Engineer: The starting design is a 63-residue minibinder against a DUF1877 family protein from Thiocystis violascens.

Target sequence: MSILCSLYRLTEQQSKNLLVFPEAVSDLLGYAPPPTKSSFLSRIFGKSRNDEPSPRRKLDPVVESETLELNQAWHILHYLLSGSDAEGEWPSAFIMSGGHKIGPDLGYGPARLLNTELSKEVADFLSAPSRQALNAAYVAQDIQAAKIYWQVASEPNERQRQIEELWSMVQDMRTYFDRTAQAGSSILVHIY

Starting binder: MTEEEKLYLMGNVVNLMMVEASGENREYLREKAEEFMKALDEGRDEEAERLLREMRDYVAERL

This is the structural model for those sequences.
């Protein structure tokens, strides 16, 4: 069973809807709604202000063109960018920490909302890494010792292909966050 | 109401305040959030829940 990570760009309206109806975060992510676990949530959100039953609010899923998949590379990318195998310092630790926790725990914690200002801070941070710095940090002994969810290739040619792939993903994130900041949008981070 | 449930309700009030930046809507929400916190502090759980529903409906109607 692999742990994955994806990023979801939200329009201003989508982020407002999510803030008002955080229990519907699964809709944005394309999940079936989780089973109702507690009469508490049903009591609070199942009624209008005049105590009449309310239908559940549904949100449209984020479209594929607004999604960036880090998939199984999320932990190695986090390590190479932040220097940490766990939580680190904002903004370099943006994959694993920071932002506004929103909605229920979906297995590996709740999704995290990076508003426009936080997304801009990540965009600025992502302008700094170089391919040379990434390559220098890609040290098999250190990665293995840190128990990163990533297998560093033993063959030098394959290891170079891994670095090229990871650098390409850093460039994709750079573009993704730059465009998000320019649009005044926000990003939902989901590890699953 | 448990502490976990209170924190969840308070988080929802924070979310609603994040949606409304200015004007009469923000002033309304600030006043309701104060009433909400007082109800929670005084153990008036049903009143706190009702206030949250009012605030949520108010914001939702204006999205």

How does it sit?

Analyst: Every structure here, and every gain, loss or neutral effect, is a computational estimate rather than a measurement. The binder's first and third helices cover two hydrophobic patches on the target: Leu19, Val20 and Phe21, and Phe40, Leu41, Ile44 and Phe45. Salt bridges reach target Glu23, Arg43, Arg49 and Asp51. This design is our initial baseline.

Engineer: The first candidate is V19Q+R56E. Binder Val19 touches target Lys16 and Leu19. Binder Arg56 rests on target Val20, Phe21 and Phe45, hydrogen-bonds to Val20's backbone and pairs with Glu23. What is the expected outcome?

Analyst: Binding is likely much impaired relative to the baseline, and no reliable pose emerges. Glutamate may repel target Glu23, while glutamine brings a polar group to a greasy contact. Either could be responsible.

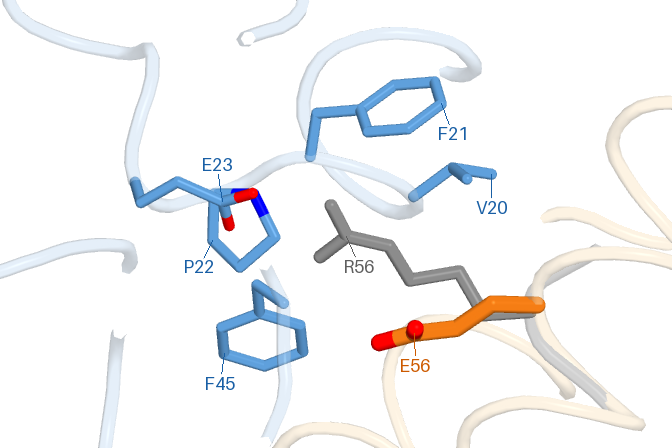
R56E overlaid on the earlier pose near target Val20, Phe21, Glu23 and Phe45, with the old side chain gray, the new orange and target residues blue. Throughout, dashed lines are the polar contacts of just the one model drawn; the description keeps to bonds found in a majority of the models.

Engineer: Binder Glu5 lies against target Phe40, and binder Glu61 forms a salt bridge with target Arg49. Does E5K+E61G improve predicted recognition?

Analyst: No, it worsens greatly. Neither new residue keeps a stable contact, and the binder shifts, pulling its Leu9 off target Phe40 and Ile44 and breaking the bridge to target Arg43. Removing two acids near an arginine-rich stretch of the target may be the cause.

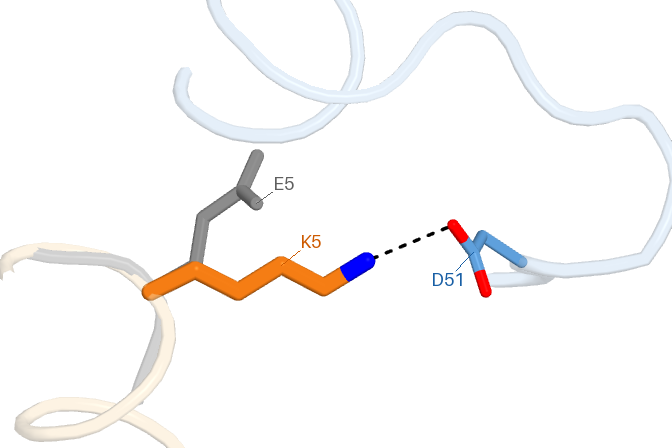
E5K, with the old binder overlaid on the new pose, and target Asp51.

Engineer: R56H changes only the binder arginine spanning target Val20, Phe21, Glu23 and Phe45. Might it be expected to bind more poorly?

Analyst: Yes, far poorer binding is expected, with no dependable placement. Histidine is shorter and mostly neutral, so it probably cannot match arginine's combination of reach, packing and hydrogen bonding.

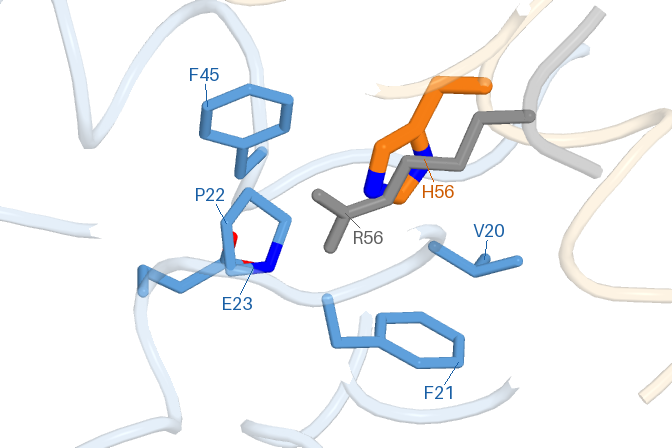
R56H overlaid on the earlier pose near target Val20, Phe21, Glu23 and Phe45.

Engineer: Binder Glu49 pairs with target Arg43 and touches Ile44, while binder Glu5 meets target Phe40. Gain, loss or no change from E5L+E49K?

Analyst: A large predicted loss. The binder moves, neither replacement finds a lasting partner, and binder Leu9 again leaves its patch. Lysine facing target Arg43 plausibly turns attraction into repulsion, though the leucine may contribute.

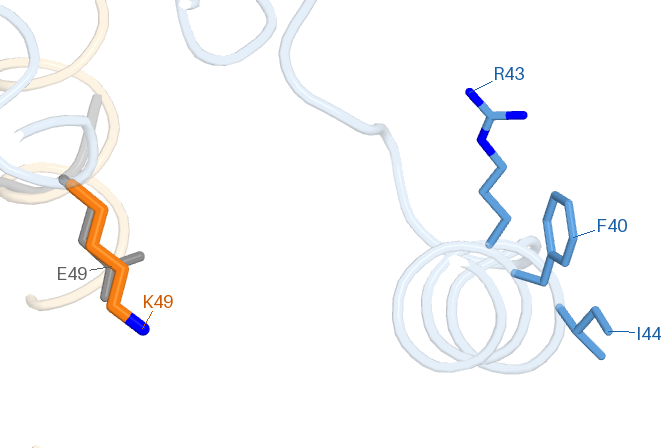
E49K with target Phe40, Arg43 and Ile44.

Engineer: R56Y puts tyrosine where the binder's arginine meets target Val20, Phe21, Glu23 and Phe45. Would you expect a looser hold?

Analyst: Yes, the predicted hold loosens sharply, and the pose is uncertain. Despite the neighbouring phenylalanines, a rigid ring seems a poor substitute for a flexible chain with a charged tip.

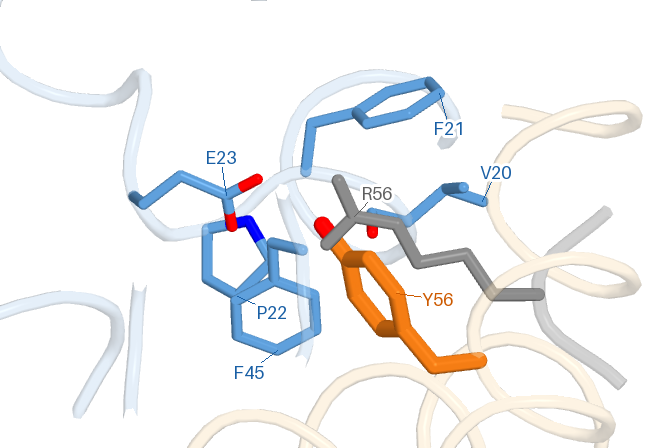
R56Y overlaid on the earlier pose near target Val20, Phe21, Glu23 and Phe45.

Engineer: Binder Tyr8 nestles against target Leu41 and Phe45. Does Y8H make the modelled binder stickier?

Analyst: No, it is predicted to be less sticky. Histidine only grazes target Phe40 and Leu41, and polar links to target Asp51 and the Arg49 backbone disappear elsewhere. The smaller, more polar ring probably covers this hydrophobic patch less well.

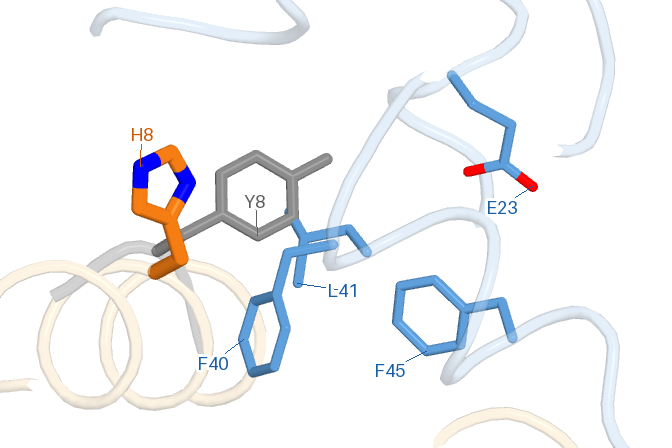
Y8H with target Glu23, Phe40, Leu41 and Phe45.

Engineer: Binder Leu52 touches target Phe45, and binder Ala60 touches target Phe21. What is expected of L52Y+A60G?

Analyst: Binding is likely improved, so this becomes the baseline. Binder Tyr52 lies against target Ile44, while Gly60 makes only glancing contact. Binder Tyr8 gains target Ile44, and binder Val19 gains target Val20. Binder Arg56 trades its links to target Glu23 and the Val20 backbone for backbone bonding at Ile44, and binder Asn15 loses its bond to target His100. Better coverage of target Ile44 may explain the gain, but neither replacement can be credited alone.

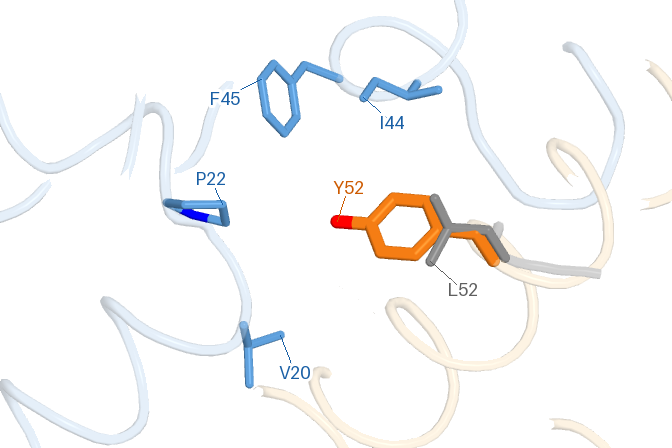
L52Y with target Val20, Pro22, Ile44 and Phe45.

Engineer: On that baseline, binder Asn15 touches target Leu19, and binder Leu16 touches target Val20. Does N15Q+L16M improve predicted recognition?

Analyst: No, it becomes far worse, without a trustworthy pose. Both replacements preserve the general chemistry but lengthen the side chain, which a close-fitting surface may not accommodate.

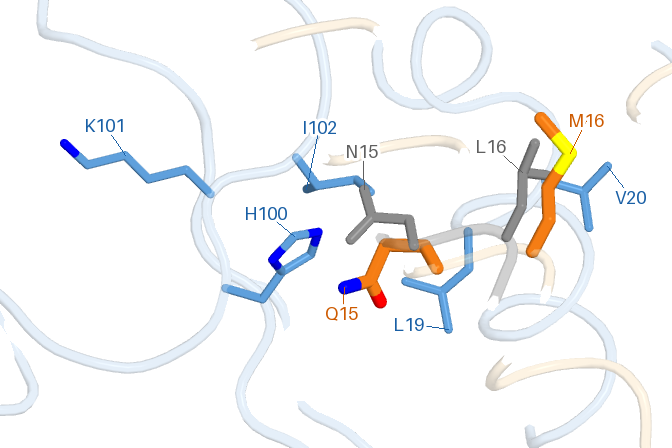
N15Q and L16M with target Leu19, Val20, His100, Lys101 and Ile102.

Engineer: Binder Arg56 now rests on target Val20 and Phe21 and bonds to the backbones of Ile44 and Lys47. Binder Asn15 still meets target Leu19. Might N15L+R56W be expected to bind more poorly?

Analyst: Yes, much weaker binding is expected, and the placement is unresolved. Tryptophan is unlikely to reproduce those backbone bonds, consistent with the other rings at this position, although losing asparagine's polar group could also matter.

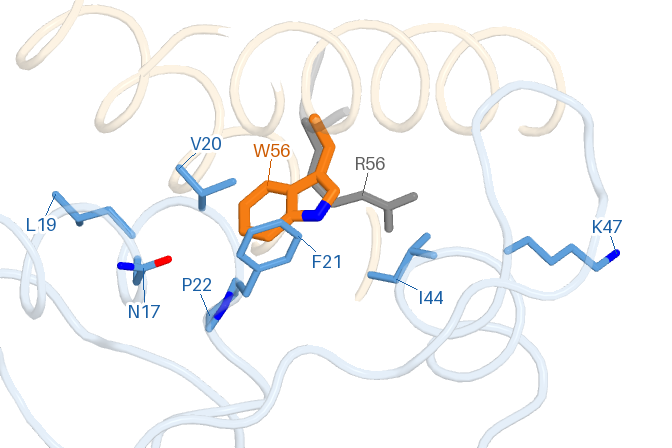
R56W overlaid on the earlier pose near target Val20, Phe21, Ile44 and Lys47.

Engineer: Binder Tyr58 just brushes target Arg49, and the binder's terminal Leu63 sits against target Asn17 and Val20. Gain, loss or no change from Y58W+L63K?

Analyst: A heavy predicted loss, with no credible pose. Lysine would replace a hydrophobic contact with positive charge near target Lys16. That is a plausible cause, but the bulkier tryptophan cannot be excluded.

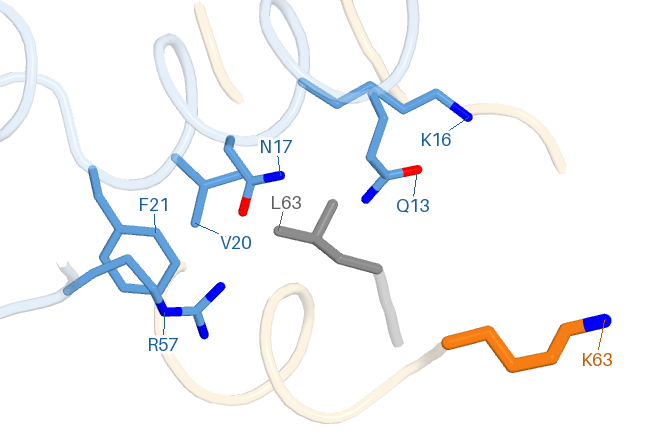
L63K overlaid on the earlier pose near target Lys16, Asn17, Val20 and Phe21.

Engineer: Binder Asp57 hydrogen-bonds to the backbone of target Arg49, and binder Glu61 pairs with that arginine's side chain. Would you expect D57K+E61I to loosen the hold?

Analyst: Yes, the predicted hold is far looser, and no clear arrangement forms. Both acidic partners of target Arg49 are gone, and the added lysine may repel it.

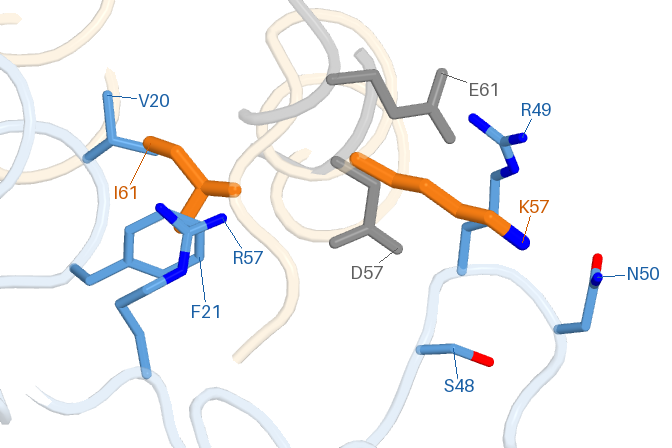
D57K and E61I overlaid on the earlier pose near target Ser48, Arg49, Asn50 and Arg57.

Engineer: Binder Val59 contacts target Val20, while binder Gly60 skims target Val20, Phe21 and Arg57. Does V59I+G60L make the modelled binder stickier?

Analyst: No, it should be less sticky. Binder Leu60 does settle against target Val20 and Phe21, and the bond to target His100 returns. However, binder Ile59 only grazes target Val20, and binder Tyr8, Leu9 and Val19 each lose a hydrophobic contact. Added bulk may prop the surfaces apart.

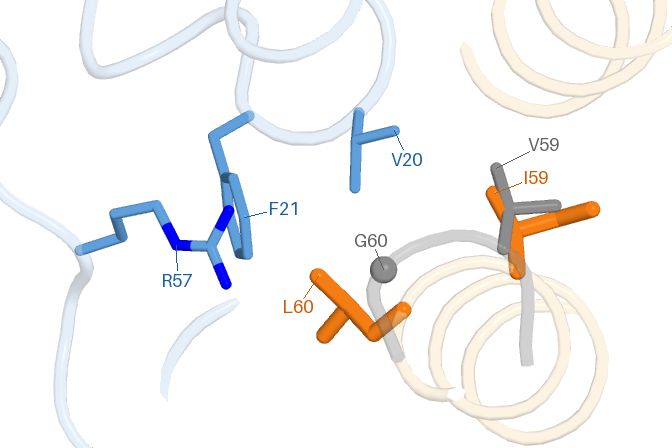
V59I and G60L with target Val20, Phe21 and Arg57.

Engineer: Binder Glu5 still touches target Phe40, and binder Glu49 contacts target Ile44 and bridges to Arg43. What is expected of E5V+E49Q?

Analyst: Binding is likely severely impaired. In a shifted pose, binder Val5 meets target Ile44 and binder Gln49 meets target Phe45, while binder Met1 and Leu9 leave target Phe40. Glutamine keeps glutamate's shape without its charge, hinting that the salt bridge helps align the binder, though valine complicates that reading.

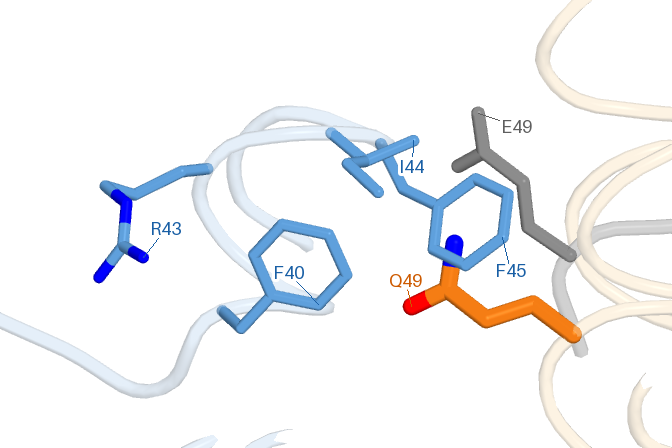
E49Q with target Phe40, Arg43, Ile44 and Phe45.

Engineer: Binder Leu9 lies against target Phe40 and Ile44. Does L9V improve predicted recognition?

Analyst: No, it deteriorates markedly, leaving the pose in doubt. Valine is still hydrophobic, but it is shorter and less favorable in a helix. This position probably needs leucine's reach.

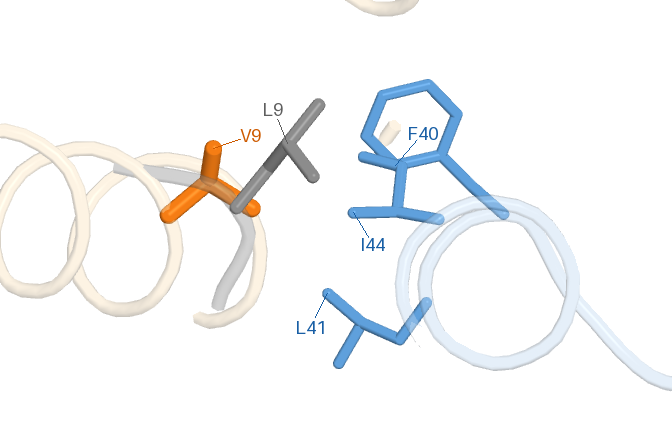
L9V with target Phe40, Leu41 and Ile44.

Engineer: Binder Met18 rests on target His100, and binder Glu54 lightly touches target Arg49. Might M18E+E54Q be expected to bind more poorly?

Analyst: Yes, poorer binding is expected. Neither new side chain holds a contact, although hydrogen bonds appear elsewhere, to target Arg57 and the Phe45 backbone. Losing methionine's nonpolar contact may outweigh them, and the charge removed at binder position 54 could also count.

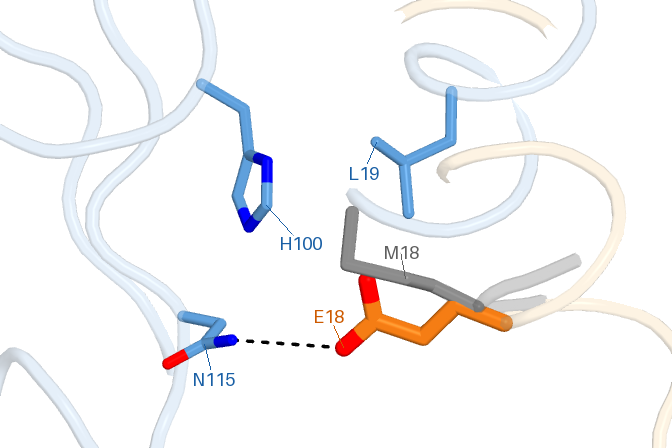
M18E with target Leu19, His100 and Asn115.

Engineer: Binder Glu54 sits at the fringe of target Arg49, which binder Glu61 engages through a salt bridge. Gain, loss or no change from E54S+E61Q?

Analyst: A large predicted loss. Both new residues lack consistent contacts, and binder Leu9 slips off target Phe40. Neutral polar groups apparently cannot replace the attraction between these acids and target Arg49.

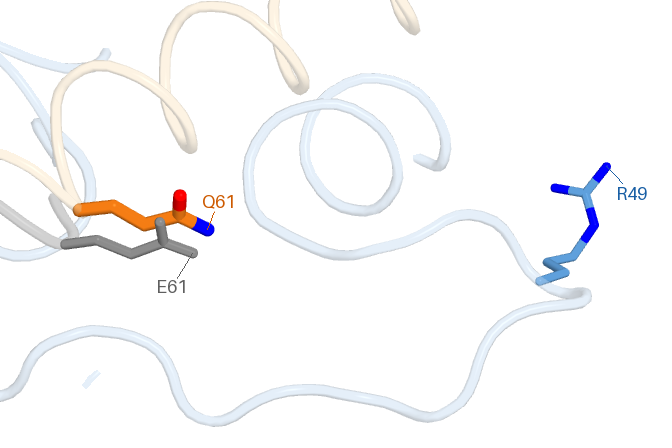
E61Q with target Arg49.

Engineer: V59A shortens the binder valine that touches target Val20. Would you expect it to loosen the hold?

Analyst: No, it is predicted to tighten it, and this becomes the baseline. Alanine still touches target Val20. Binder Asn15 gains a hydrogen bond to the backbone of target Lys101, and binder Leu16 forms a backbone-to-backbone bond with target Leu19. A smaller, helix-favoring residue may let the surfaces settle closer, which also fits the setback that included V59I.

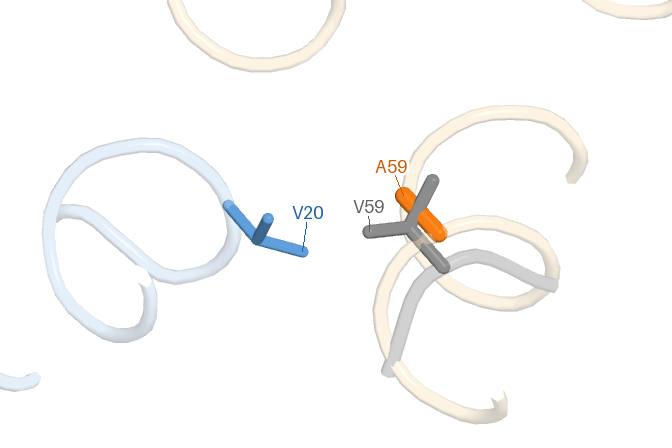
V59A with target Val20.

Engineer: Binder Glu5 remains on target Phe40, and binder Glu49 on target Arg43 and Ile44. Does E5Q+E49I make the modelled binder stickier?

Analyst: No, it should be far less sticky, and no convincing pose remains. Isoleucine cannot pair with target Arg43, which may be decisive, but these two binder positions never change independently.

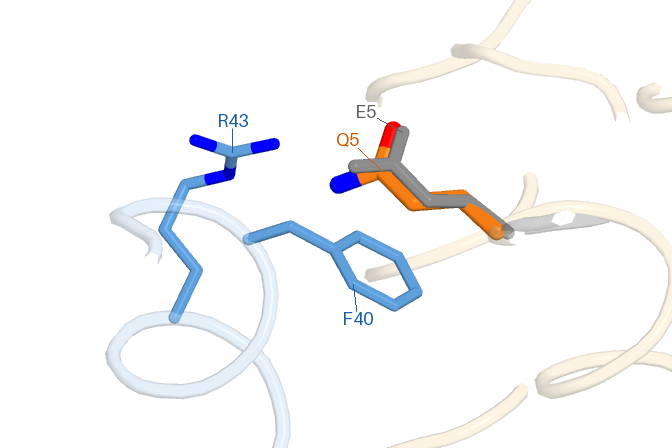
E5Q overlaid on the earlier pose near target Phe40 and Arg43.

Engineer: Which design comes out best overall?

Analyst: The one carrying L52Y+V59A+A60G. It is predicted to bind better than the starting design, with a confidently modelled interface.

Final binder: MTEEEKLYLMGNVVNLMMVEASGENREYLREKAEEFMKALDEGRDEEAERLYREMRDYAGERL

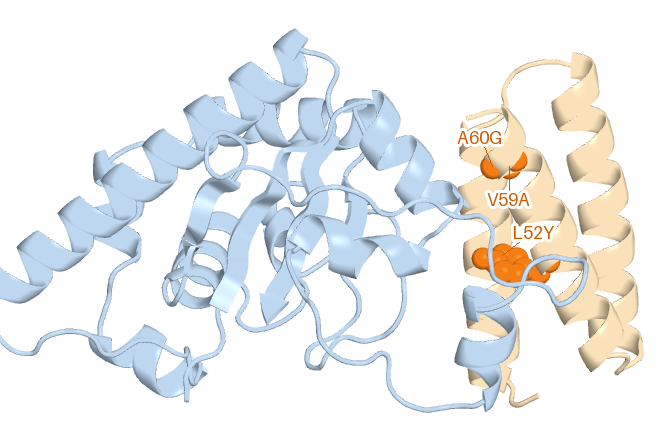
The final complex, with the target pale blue, the binder pale orange and side chains that differ from the start as orange spheres.

Engineer: What does this target want from a binder?

Analyst: The predictions favor close hydrophobic coverage of both patches. Target Phe40 and Ile44 suit a large aromatic at binder position 8 and leucine at 9. Around target Leu19, Val20 and Phe21, they favor keeping binder Asn15, Leu16, Val19 and Leu63, with Met18 on target His100, though that evidence comes from paired replacements. Binder Arg56 links the patches, apparently through reach and backbone hydrogen bonding, since its bridge to target Glu23 proves dispensable. Alanine is favored at binder position 59, and Tyr52 with Gly60 as a pair.

The predictions also favor keeping the binder's acids, especially Glu49 facing target Arg43 and Glu61 toward target Arg49. Their individual contributions remain unresolved, and the final model lacks the Glu61 bridge. In the binder, they argue against stripping those charges, putting rings at 56, shrinking 8 or 9, or adding bulk at 59 and 60.